# Mutating an Antibody Fv Against a Barstar Domain Protein

The target is a barstar (barnase inhibitor) domain-containing protein from a Gammaproteobacteria bacterium.

Target sequence: MKLIVSTFLLIGSFSYAQFALADCNYPKMNMDFPNGATATMEEMVAAQTSFKAYNANMDAYLDCLDNELSQVSEELDIYPDIKKLNNQKYDAAVDVLTKAADEWNAAVRAYKAQ

Starting antibody, heavy and light variable domains: VH: QVQLQESGPGLVKPSETLSLTCTVSGGSIDSSGQRWGWIRQPPGKGLEWIGSIDADENTNYNPSLKSRVTISVDTSKNQFSLKMNSMTAADTAVYYCARIHVRINVDYVGKPFFYFAYWGQGTLVTVSS VL: QSALTQPPSVSGAPGQRVAISCTGSSADIEAIYGVHWYQQLPRTAPKLLIYGNDERPSGVPDRFSGSQSGTSASLVITGLQPEDEADYFCQSNDGDTEYTVFGTGTKVTVL

Computed backbone of the complex, before any changes:
Amino acid sequence: MKLIVSTFLLIGSFSYAQFALADCNYPKMNMDFPNGATATMEEMVAAQTSFKAYNANMDAYLDCLDNELSQVSEELDIYPDIKKLNNQKYDAAVDVLTKAADEWNAAVRAYKAQ
Amino acid sequence: QVQLQESGPGLVKPSETLSLTCTVSGGSIDSSGQRWGWIRQPPGKGLEWIGSIDADENTNYNPSLKSRVTISVDTSKNQFSLKMNSMTAADTAVYYCARIHVRINVDYVGKPFFYFAYWGQGTLVTVSS
Amino acid sequence: QSALTQPPSVSGAPGQRVAISCTGSSADIEAIYGVHWYQQLPRTAPKLLIYGNDERPSGVPDRFSGSQSGTSASLVITGLQPEDEADYFCQSNDGDTEYTVFGTGTKVTVL
């Protein structure tokens, strides 16, 4: 698609944006959850800050997936395949977030039990 | 952007059953990470949640309405529906369908957020003889 | 079961700041764990304005802001404009039952 933008500028004035689908950037989890049973308050606060940032990036990823699907014409023969892939990405991201939230909750509960 | 459209009768007689359908476009109802809901608003009044459903047919209903409400999903048509039995004049309202986002609540341990991200335009249902 | 309490109305002149409170009853204080806000323009459907206490969806102007403290949440509109005249509703979930609870609604009047 990006090469089509270059050809478009050489051949005609059609907008590249009409034919480009921006890939949604899947955020990488760059953190480990602390062991709440041994963690300091400072370690828990740092982990919470990192998890809030990750969660916000995943919310943005989910919004990006919604936007991608909403811009695809439902009349296209390939629409069912695009919808299926979009659903798989969405559901996988929600699953990762849910599992991460369970780990965070376990760490917080263990910390409070110290 | 995901769009929702309510359809169904605008007039229902007392004691009869209301049947409404919500058609989803620009999005997918068969995503298990999302929920779909019905909300109503009597004229000049506030919003009342009716219930919700997900693609796996897990439902959650307002306890004050639960005995007469059924929400269902038809993933092949990208639709979900509301049936409400035993309608009375008190049920006269604008009925909305909505997409529910389920998100992680980092600041409150143990519970997710549930909010209504996208709403249909609403359909007025009048209960009158 | 119980609705979240909001003032029935607030008003302000163009350019002013207005705030709308959203409060659980003492019996429901622990049920508020994430407050969302909706704007309902006359004869239209509600529209999501703020979620998760303070997050703005794409396309919502930054003159709308939310906050939560204790058992109360607040929506603030700075630089009030005539098009902000609408009904505003808060919403949360009952944490123990996961039921949805809406606020009683606030009419904002632009003078």
């Amino acid at each position: 698609m990006k090469l089509i933008v270059s050809t478009f500028l050489l051949i005609g004035s059609f907008s590249y944006a009409q034919f480009a689908l921006a890939d949604c950037n899947y955020p990488k989890m760059n953190m480990d959850f602390p062991n709440g049973a041994t963690a300091t308050m400072e370690e828990m606060v740092a982990a919470q800050t990192s998890f809030k940032a990750y969660n916000a990036n995943m919310d943005a990823y989910l919004d990006c997936l919604d936007n991608e699907l909403s811009q695809v014409s439902e009349e296209l023969d390939i629409y069912p395949d695009i919808k299926k892939l979009n659903n798989q990405k969405y559901d996988a991201a929600v699953d990762v977030l849910t599992k991460a939230a369970d780990e965070w909750n376990a760490a917080v509960r263990a910390y409070k039990a110290q | 952007q995901v769009q929702l459209q309510e359809s169904g009768p605008g007039l229902v007689k007392p004691s009869e059953t209301l049947s409404l359908t919500c058609t989803v476009s620009g999005g997918s109802i068969d995503s298990s990470g999302q929920r779909w809901g019905w909300i109503r608003q009597p004229p000049g009044k506030g919003l009342e949640w009716i219930g919700s459903i997900d693609a796996d047919e897990n439902t959650n209903y307002n306890p004050s309405l639960k005995s007469r409400v059924t929400i269902s999903v038809d993933t092949s048509k990208n639709q979900f529906s509301l049936k409400m039995n035993s309608m009375t004049a008190a049920d006269t309202a604008v009925y909305y369908c909505a997409r529910i986002h389920v998100r992680i609540n980092v600041d409150y341990v143990g519970k997710p957020f549930f909010y209504f991200a996208y709403w249909g335009q609403g359909t007025l249902v009048t209960v009158s003889s | 079961q119980s609705a979240l309490t909001q003032p029935p109305s607030v008003s302000g002149a163009p350019g002013q700041r207005v705030a709308i409170s959203c409060t659980g009853s003492s019996a429901d204080i622990e049920a508020i764990y994430g407050v969302h806000w909706y704007q309902q323009l006359p004869r239209t459907a509600p529209k999501l304005l703020i979620y998760g206490n303070d997050e703005r969806p794409s396309g919502v102007p930054d003159r709308f802001s939310g906050s939560q403290s204790g058992t109360s949440a607040s929506l603030v509109i700075t630089g009030l404009q005539p098009e902000d005249e609408a009904d505003y509703f808060c919403q949360s979930n009952d944490g123990d039952t996961e039921y949805t609870v809406f606020g009683t609604g606030t009419k904002v009047t632009v003078l």

None of the antibodies here was ever made or assayed; their structures and their effects on binding are all computed. Residues are numbered sequentially along each chain.

## 1. Heavy G33A

Q: Position 33 lies in CDR-H1 of the heavy chain. The mutation G33A adds a single methyl group to the starting antibody. How does the mutant compare?

A: It ranks better than the starting antibody and becomes the current lead. In the start, heavy G33 offers only a backbone hydrogen bond to the target's D91. In the mutant, heavy A33 rests against the target's Y90, D91 and V94 instead. There is a cost next door, where heavy S32 loses both its backbone and side-chain hydrogen bonds to D91. A likely reason for the net gain is that the small nonpolar methyl adds contact with Y90 and V94.

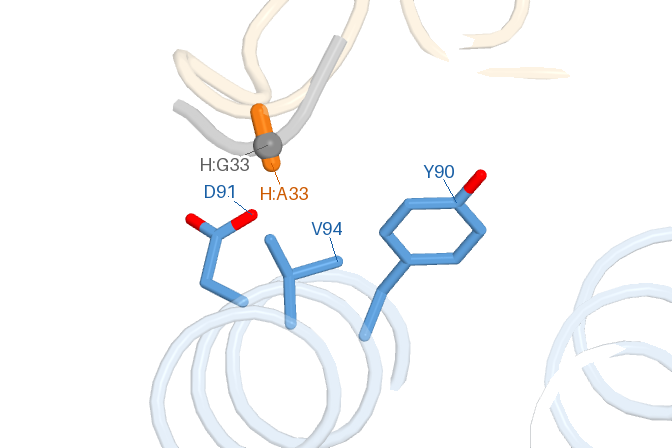
Close-up of heavy G33A with the target's Y90, D91 and V94; the old side chain is gray, the new one orange and the target's residues blue. These views use one predicted model apiece and draw its polar contacts as dashes; some don't hold up in repeat predictions, and the text doesn't count them.

## 2. Heavy G27N

Q: Heavy G27 is near the start of CDR-H1. G27N replaces a residue that has no side chain with a polar one. Does the current lead change?

A: No, the mutant ranks worse and the lead stays. Heavy G27 only grazes the target's L69 and Y79, whereas heavy N27 forms a hydrogen bond to the target's D66. Heavy D30 also picks up a hydrogen bond to the target's N87. On paper these are gains, so the contacts do not explain the result. The lesson is that an added hydrogen bond does not guarantee a better rank.

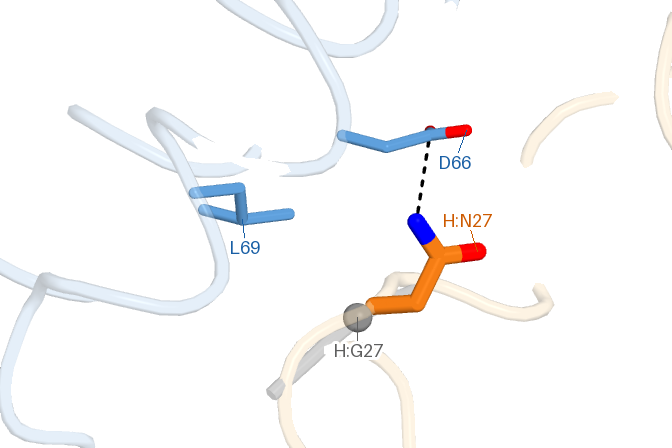
Close-up of heavy G27N with the target's D66 and L69.

## 3. Heavy R103E

Q: Heavy R103 sits in CDR-H3. R103E turns a positive side chain into a negative one. What happens?

A: The mutant ranks far worse, so the lead is unchanged. In the lead, heavy R103 makes a salt bridge with the target's D59, lies against L62 and hydrogen bonds to Y90. With glutamate, the model no longer settles on a trustworthy placement, so there are no new contacts to compare. Charge is the probable cause: a negative side chain cannot pair with D59 and would be repelled by it.

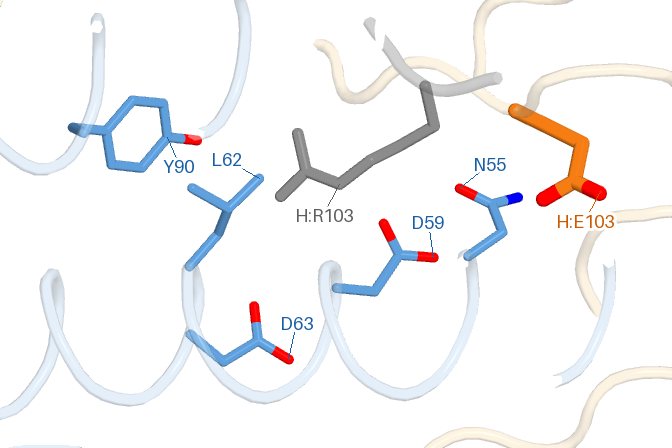
Close-up of heavy R103E with the target's N55, D59, L62, D63 and Y90.

## 4. Heavy R103N

Q: The same CDR-H3 arginine is now replaced by asparagine, which is shorter, polar and uncharged. Is R103N easier to accommodate?

A: It too is predicted to diminish binding by a large margin, and the lead stays. Heavy N103 does reach the target, with hydrogen bonds to N55 and D59, but the salt bridge to D59 and the contacts with L62 and Y90 are gone. Nearby, heavy I104 loses its backbone hydrogen bond to the target's N55, and heavy V106 no longer touches N55. It seems that polarity alone does not make up for the missing positive charge beside D59.

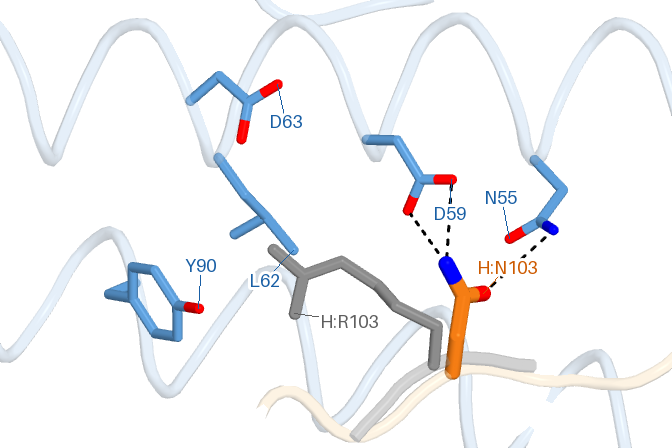
Close-up of heavy R103N with the target's N55, D59, L62, D63 and Y90.

## 5. Heavy S31I

Q: Heavy S31 is in CDR-H1, two residues before the alanine now in the lead. S31I exchanges a small polar side chain for a larger, greasy one. Better or worse?

A: This mutant is expected to be a stronger binder, and it takes over as the current lead. Heavy S31 had a hydrogen bond to the target's D91. Heavy I31 gives that up and nestles against the target's N87 and Y90. Heavy S32 regains its backbone and side-chain hydrogen bonds to D91, and heavy D30 gains a backbone one to N87, while heavy A33 loses its contact with Y90. A reasonable inference is that a nonpolar side chain suits the space beside the Y90 ring.

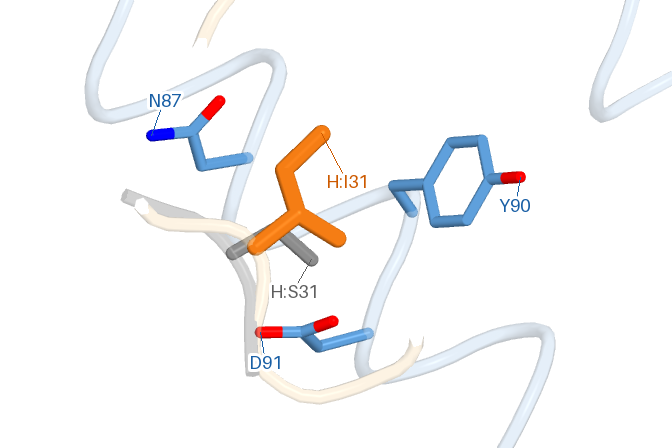
Close-up of heavy S31I with the target's N87, Y90 and D91.

## 6. Heavy V109E

Q: Heavy V109 is in CDR-H3. V109E swaps a nonpolar side chain for a negatively charged one. How does it fare?

A: It is computed to be unfavorable, and the lead holds. Heavy V109 lies against the target's N105 and V108; heavy E109 forms a salt bridge with the target's K112 instead. Heavy G110 gains a backbone hydrogen bond to the target's N105, and heavy A33 touches Y90 again. Against that, heavy S32 loses its side-chain hydrogen bond to D91 and heavy R99 loses one to Y90. The new salt bridge perhaps fails to repay the lost nonpolar contact with V108.

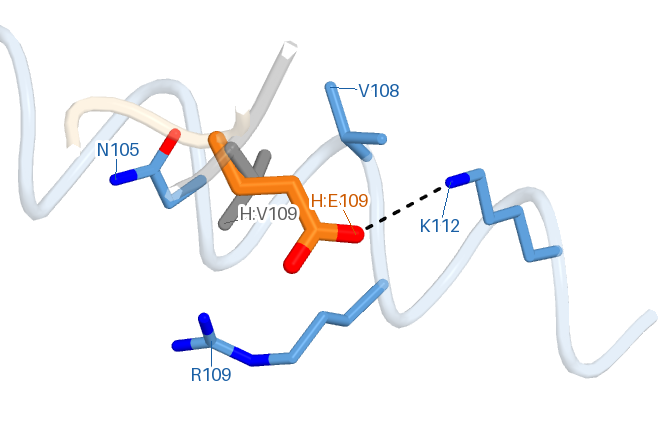
Close-up of heavy V109E with the target's N105, V108, R109 and K112.

## 7. Heavy Y118G

Q: Heavy Y118 is late in CDR-H3. Y118G strips away a large aromatic side chain. How much does that matter?

A: A great deal: the mutant ranks far worse, and the lead is kept. Yet heavy Y118 makes only slight contact with the target's D66, and heavy G118 makes none that lasts. Elsewhere, heavy S32 loses its side-chain hydrogen bond to D91, and heavy D107 loses one to the target's Q48. These losses look too small for the size of the drop. The tyrosine may matter more for supporting its own loop than for touching the target, though the contacts cannot show this.

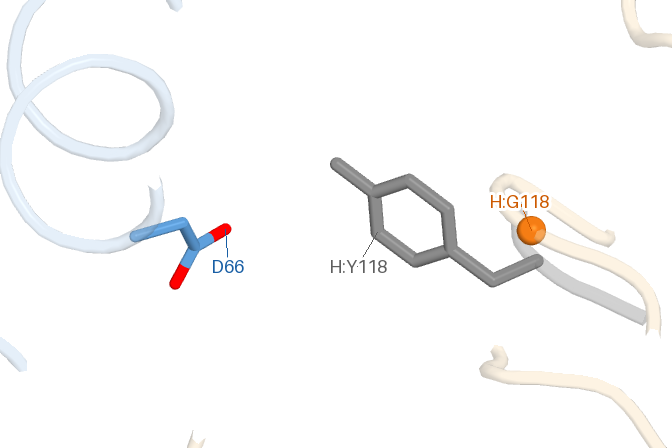
Close-up of heavy Y118G with the target's D66.

## 8. Heavy S32A with light N93H

Q: Two mutations arrive together. S32A removes a hydroxyl group from CDR-H1 of the heavy chain, and N93H places a histidine in CDR-L3 of the light chain. What is the combined effect?

A: The double mutant is expected to be a weaker binder, so the lead remains. Heavy S32 hydrogen bonds to the target's D91 through both backbone and side chain; heavy A32 can keep only the backbone one. Light residue 93 has no steady contact with the target before or after. Heavy V106 also loses contact with the target's W104, while heavy G110 gains a backbone hydrogen bond to N105. The missing hydroxyl is a plausible contributor, but the mutations were not separated, so neither can be blamed outright.

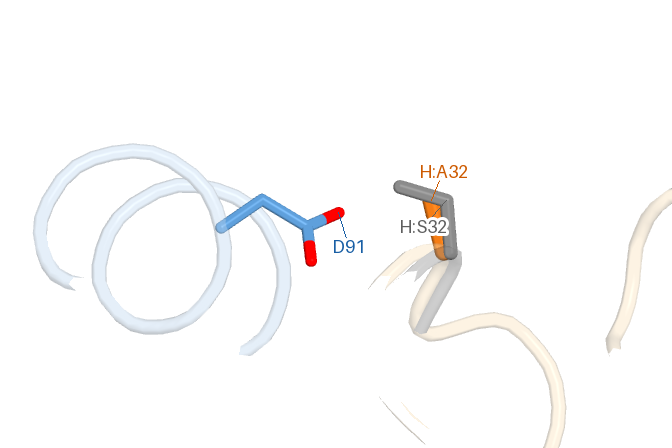
Close-up of heavy S32A with the target's D91.

## 9. Heavy G110A

Q: Heavy G110 is in CDR-H3, and G110A adds one methyl group. Does it help, as a methyl did at position 33?

A: It ranks about level with the current lead, which is therefore kept. Heavy G110 has no steady contact with the target; heavy A110 touches the target's A101 and makes a backbone hydrogen bond to N105. Heavy R103 also gains contact with L62, heavy A33 with Y90, and heavy D107 a backbone hydrogen bond to Q48. In exchange, heavy I104 loses A101, and heavy S32 and R99 lose hydrogen bonds to D91 and Y90. The gains and losses appear to offset one another.

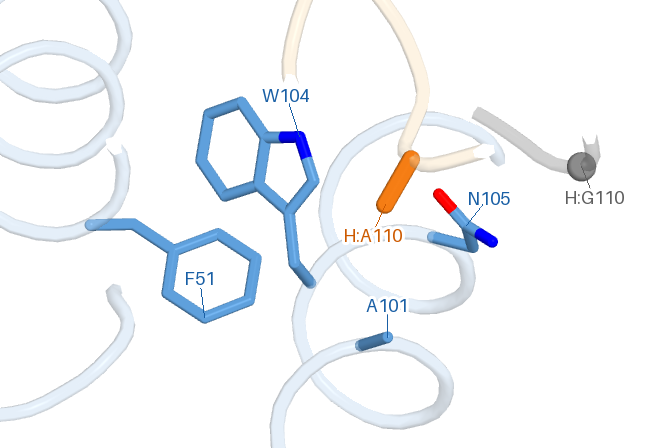
Close-up of heavy G110A with the target's F51, A101, W104 and N105, the old binder laid onto the new pose.

## 10. Heavy D107L

Q: Heavy D107 is a negatively charged residue in CDR-H3. D107L makes it nonpolar. Is the charge essential?

A: Apparently not, since the mutant is predicted to bind about as well as the lead, which stays in place. Heavy D107 has a salt bridge with the target's K52 and a hydrogen bond to Q48. Heavy L107 keeps only nonpolar contact with Q48, and heavy A33 loses its backbone hydrogen bond to D91. However, the light chain's D54 and E55 both form salt bridges with K52. That replacement of charge probably cushions the loss.

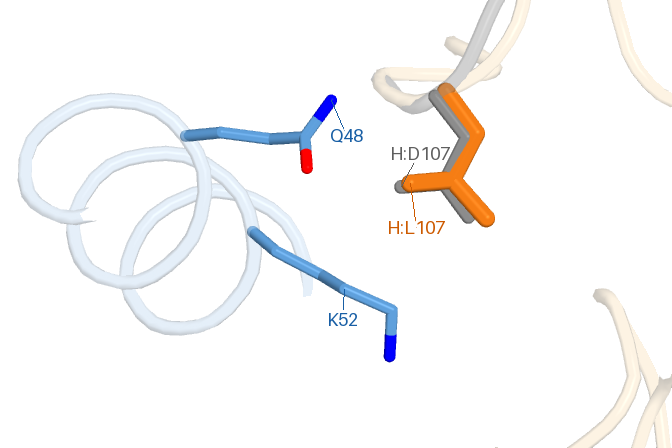
Close-up of heavy D107L with the target's Q48 and K52.

## 11. Heavy V106W

Q: Heavy V106 is in the middle of CDR-H3. V106W installs a much larger aromatic side chain. Does greater size pay?

A: No, the mutant ranks worse and the lead stands. Heavy V106 already touches the target's F51, K52, N55 and W104 and has a backbone hydrogen bond to W104. Heavy W106 keeps those four neighbors, adds A100 and A101, and hydrogen bonds to N55, with its backbone now bonded to Q48. Heavy S32 and D107 lose hydrogen bonds to D91 and Q48. More contact with a lower rank hints that tryptophan is too bulky here, but the contacts do not prove it.

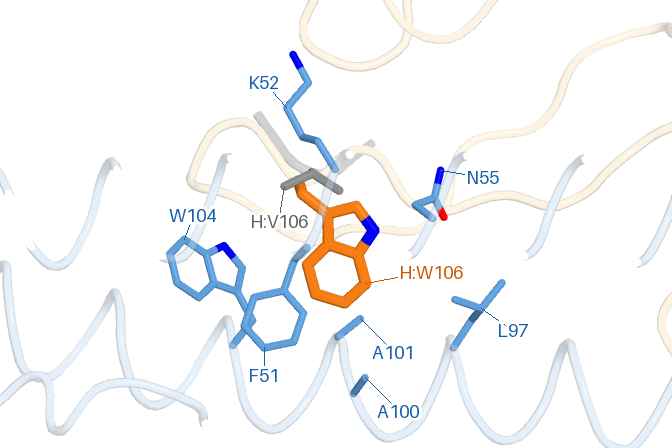
Close-up of heavy V106W with the target's F51, K52, N55, L97, A100, A101 and W104.

## 12. Heavy Q34L with heavy V109E

Q: V109E returns, this time with Q34L, which puts a nonpolar side chain in CDR-H1. What does the pair do?

A: The pair is predicted to boost binding and becomes the current lead. Heavy Q34 both touches and hydrogen bonds to the target's Y90; heavy L34 keeps the touch without the hydrogen bond. Heavy E109 now only brushes N105. Heavy V2 gains contact with D66 and light D54 a salt bridge with K52, while heavy S32, R103 and I104 lose hydrogen bonds to D91, Y90 and N55. V109E alone ranked worse in this same background, so Q34L probably helps, perhaps through nonpolar contact with the Y90 ring. It was never tried alone, however, and the benefit may depend on the pair.

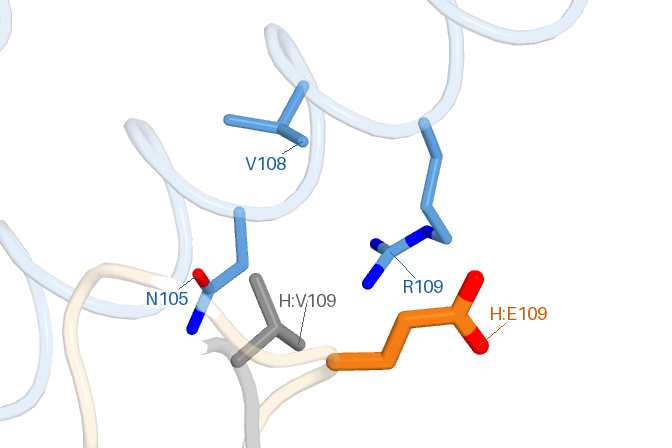
Close-up of heavy V109E with the target's N105, V108 and R109.

## 13. Heavy I31N

Q: Position 31 in CDR-H1 is revisited. I31N makes the isoleucine of the lead polar again. What follows?

A: The mutant is computed to be unfavorable, and the lead is retained. Heavy I31 sits snugly against the target's N87 and Y90, whereas heavy N31 makes only faint contact with N87, Y90 and D91. Heavy S32 recovers its side-chain hydrogen bond to D91 and heavy A33 touches D91, but this is not enough. As with the original serine, a polar side chain seems a poorer partner for this spot than a nonpolar one.

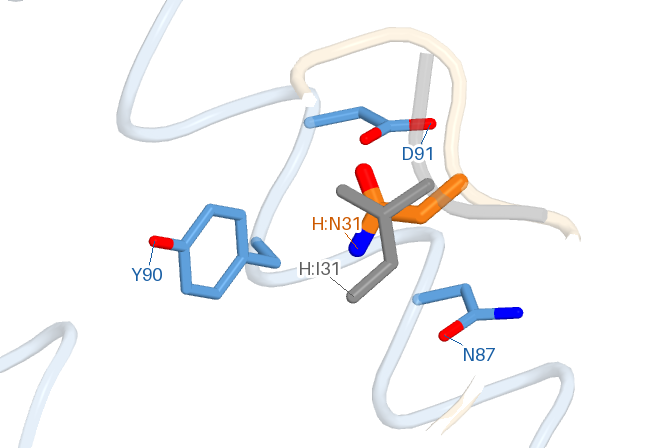
Close-up of heavy I31N with the target's N87, Y90 and D91.

## 14. Heavy V106I

Q: Position 106 in CDR-H3 is also revisited. V106I enlarges the valine by just one carbon. Is a small step different from a big one?

A: It is: the mutant ranks better and is the new lead. In the previous lead, heavy V106 touches the target's F51 and has a backbone hydrogen bond to W104. Heavy I106 keeps both and also reaches K52 and W104, while heavy R103 gains contact with L97. The modest extra nonpolar bulk likely fills this site better than valine does.

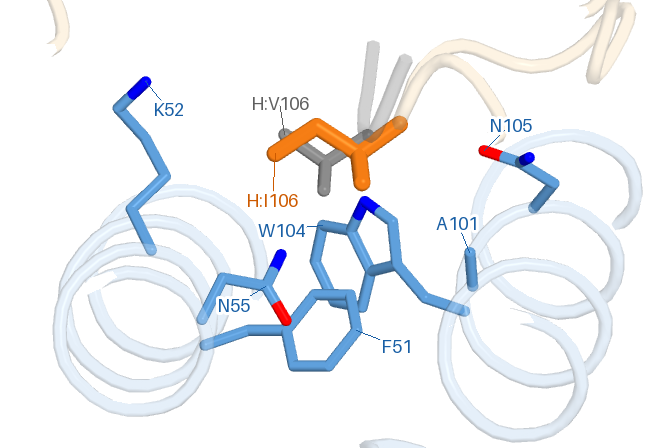
Close-up of heavy V106I with the target's F51, K52, N55, A101, W104 and N105.

## What this target wants from a binder

The last lead is the best design overall. It carries heavy S31I, G33A, Q34L, V106I and V109E, and it ranks far better than the starting antibody, with a confidently modelled interface.

Final design, heavy and light variable domains: VH: QVQLQESGPGLVKPSETLSLTCTVSGGSIDISALRWGWIRQPPGKGLEWIGSIDADENTNYNPSLKSRVTISVDTSKNQFSLKMNSMTAADTAVYYCARIHVRINIDYEGKPFFYFAYWGQGTLVTVSS VL: QSALTQPPSVSGAPGQRVAISCTGSSADIEAIYGVHWYQQLPRTAPKLLIYGNDERPSGVPDRFSGSQSGTSASLVITGLQPEDEADYFCQSNDGDTEYTVFGTGTKVTVL

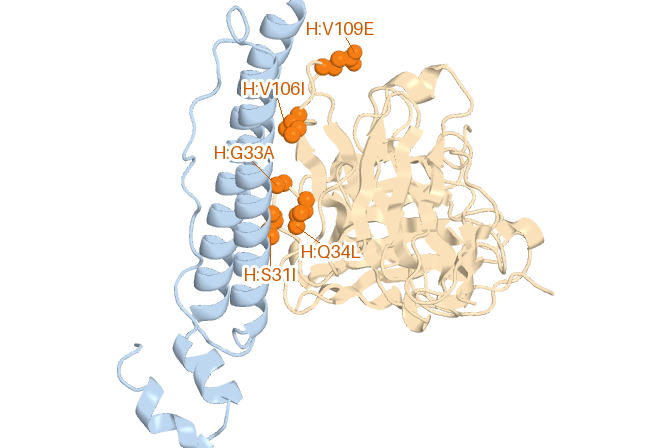
The whole final complex, with the target pale blue, the binder pale orange and the side chains that differ from the start shown as orange spheres.

The predictions favor a positive side chain at heavy 103, facing the target's acidic D59: both glutamate and asparagine rank far worse there. In CDR-H1 they favor a nonpolar residue at 31, beside N87 and Y90, where isoleucine beats serine and asparagine. Alanine beats glycine at 33. Leucine at 34 looks promising but is proven only alongside V109E.

At heavy 106, near F51 and W104, a medium-sized nonpolar side chain is favored: isoleucine improves on valine, while tryptophan ranks worse. Heavy Y118 is worth keeping despite its slight contact, at least over glycine, and G27 is preferred to asparagine. Keeping S32, with its hydrogen bonds to D91, is sensible, though its only test came with a light-chain mutation.

Heavy 107 and 110 tolerate the changes tried. At 109, glutamate alone is unfavorable and is acceptable only in the pair with Q34L. Above all, the predictions warn against losing the positive charge opposite D59, and against judging a mutation by its number of contacts alone.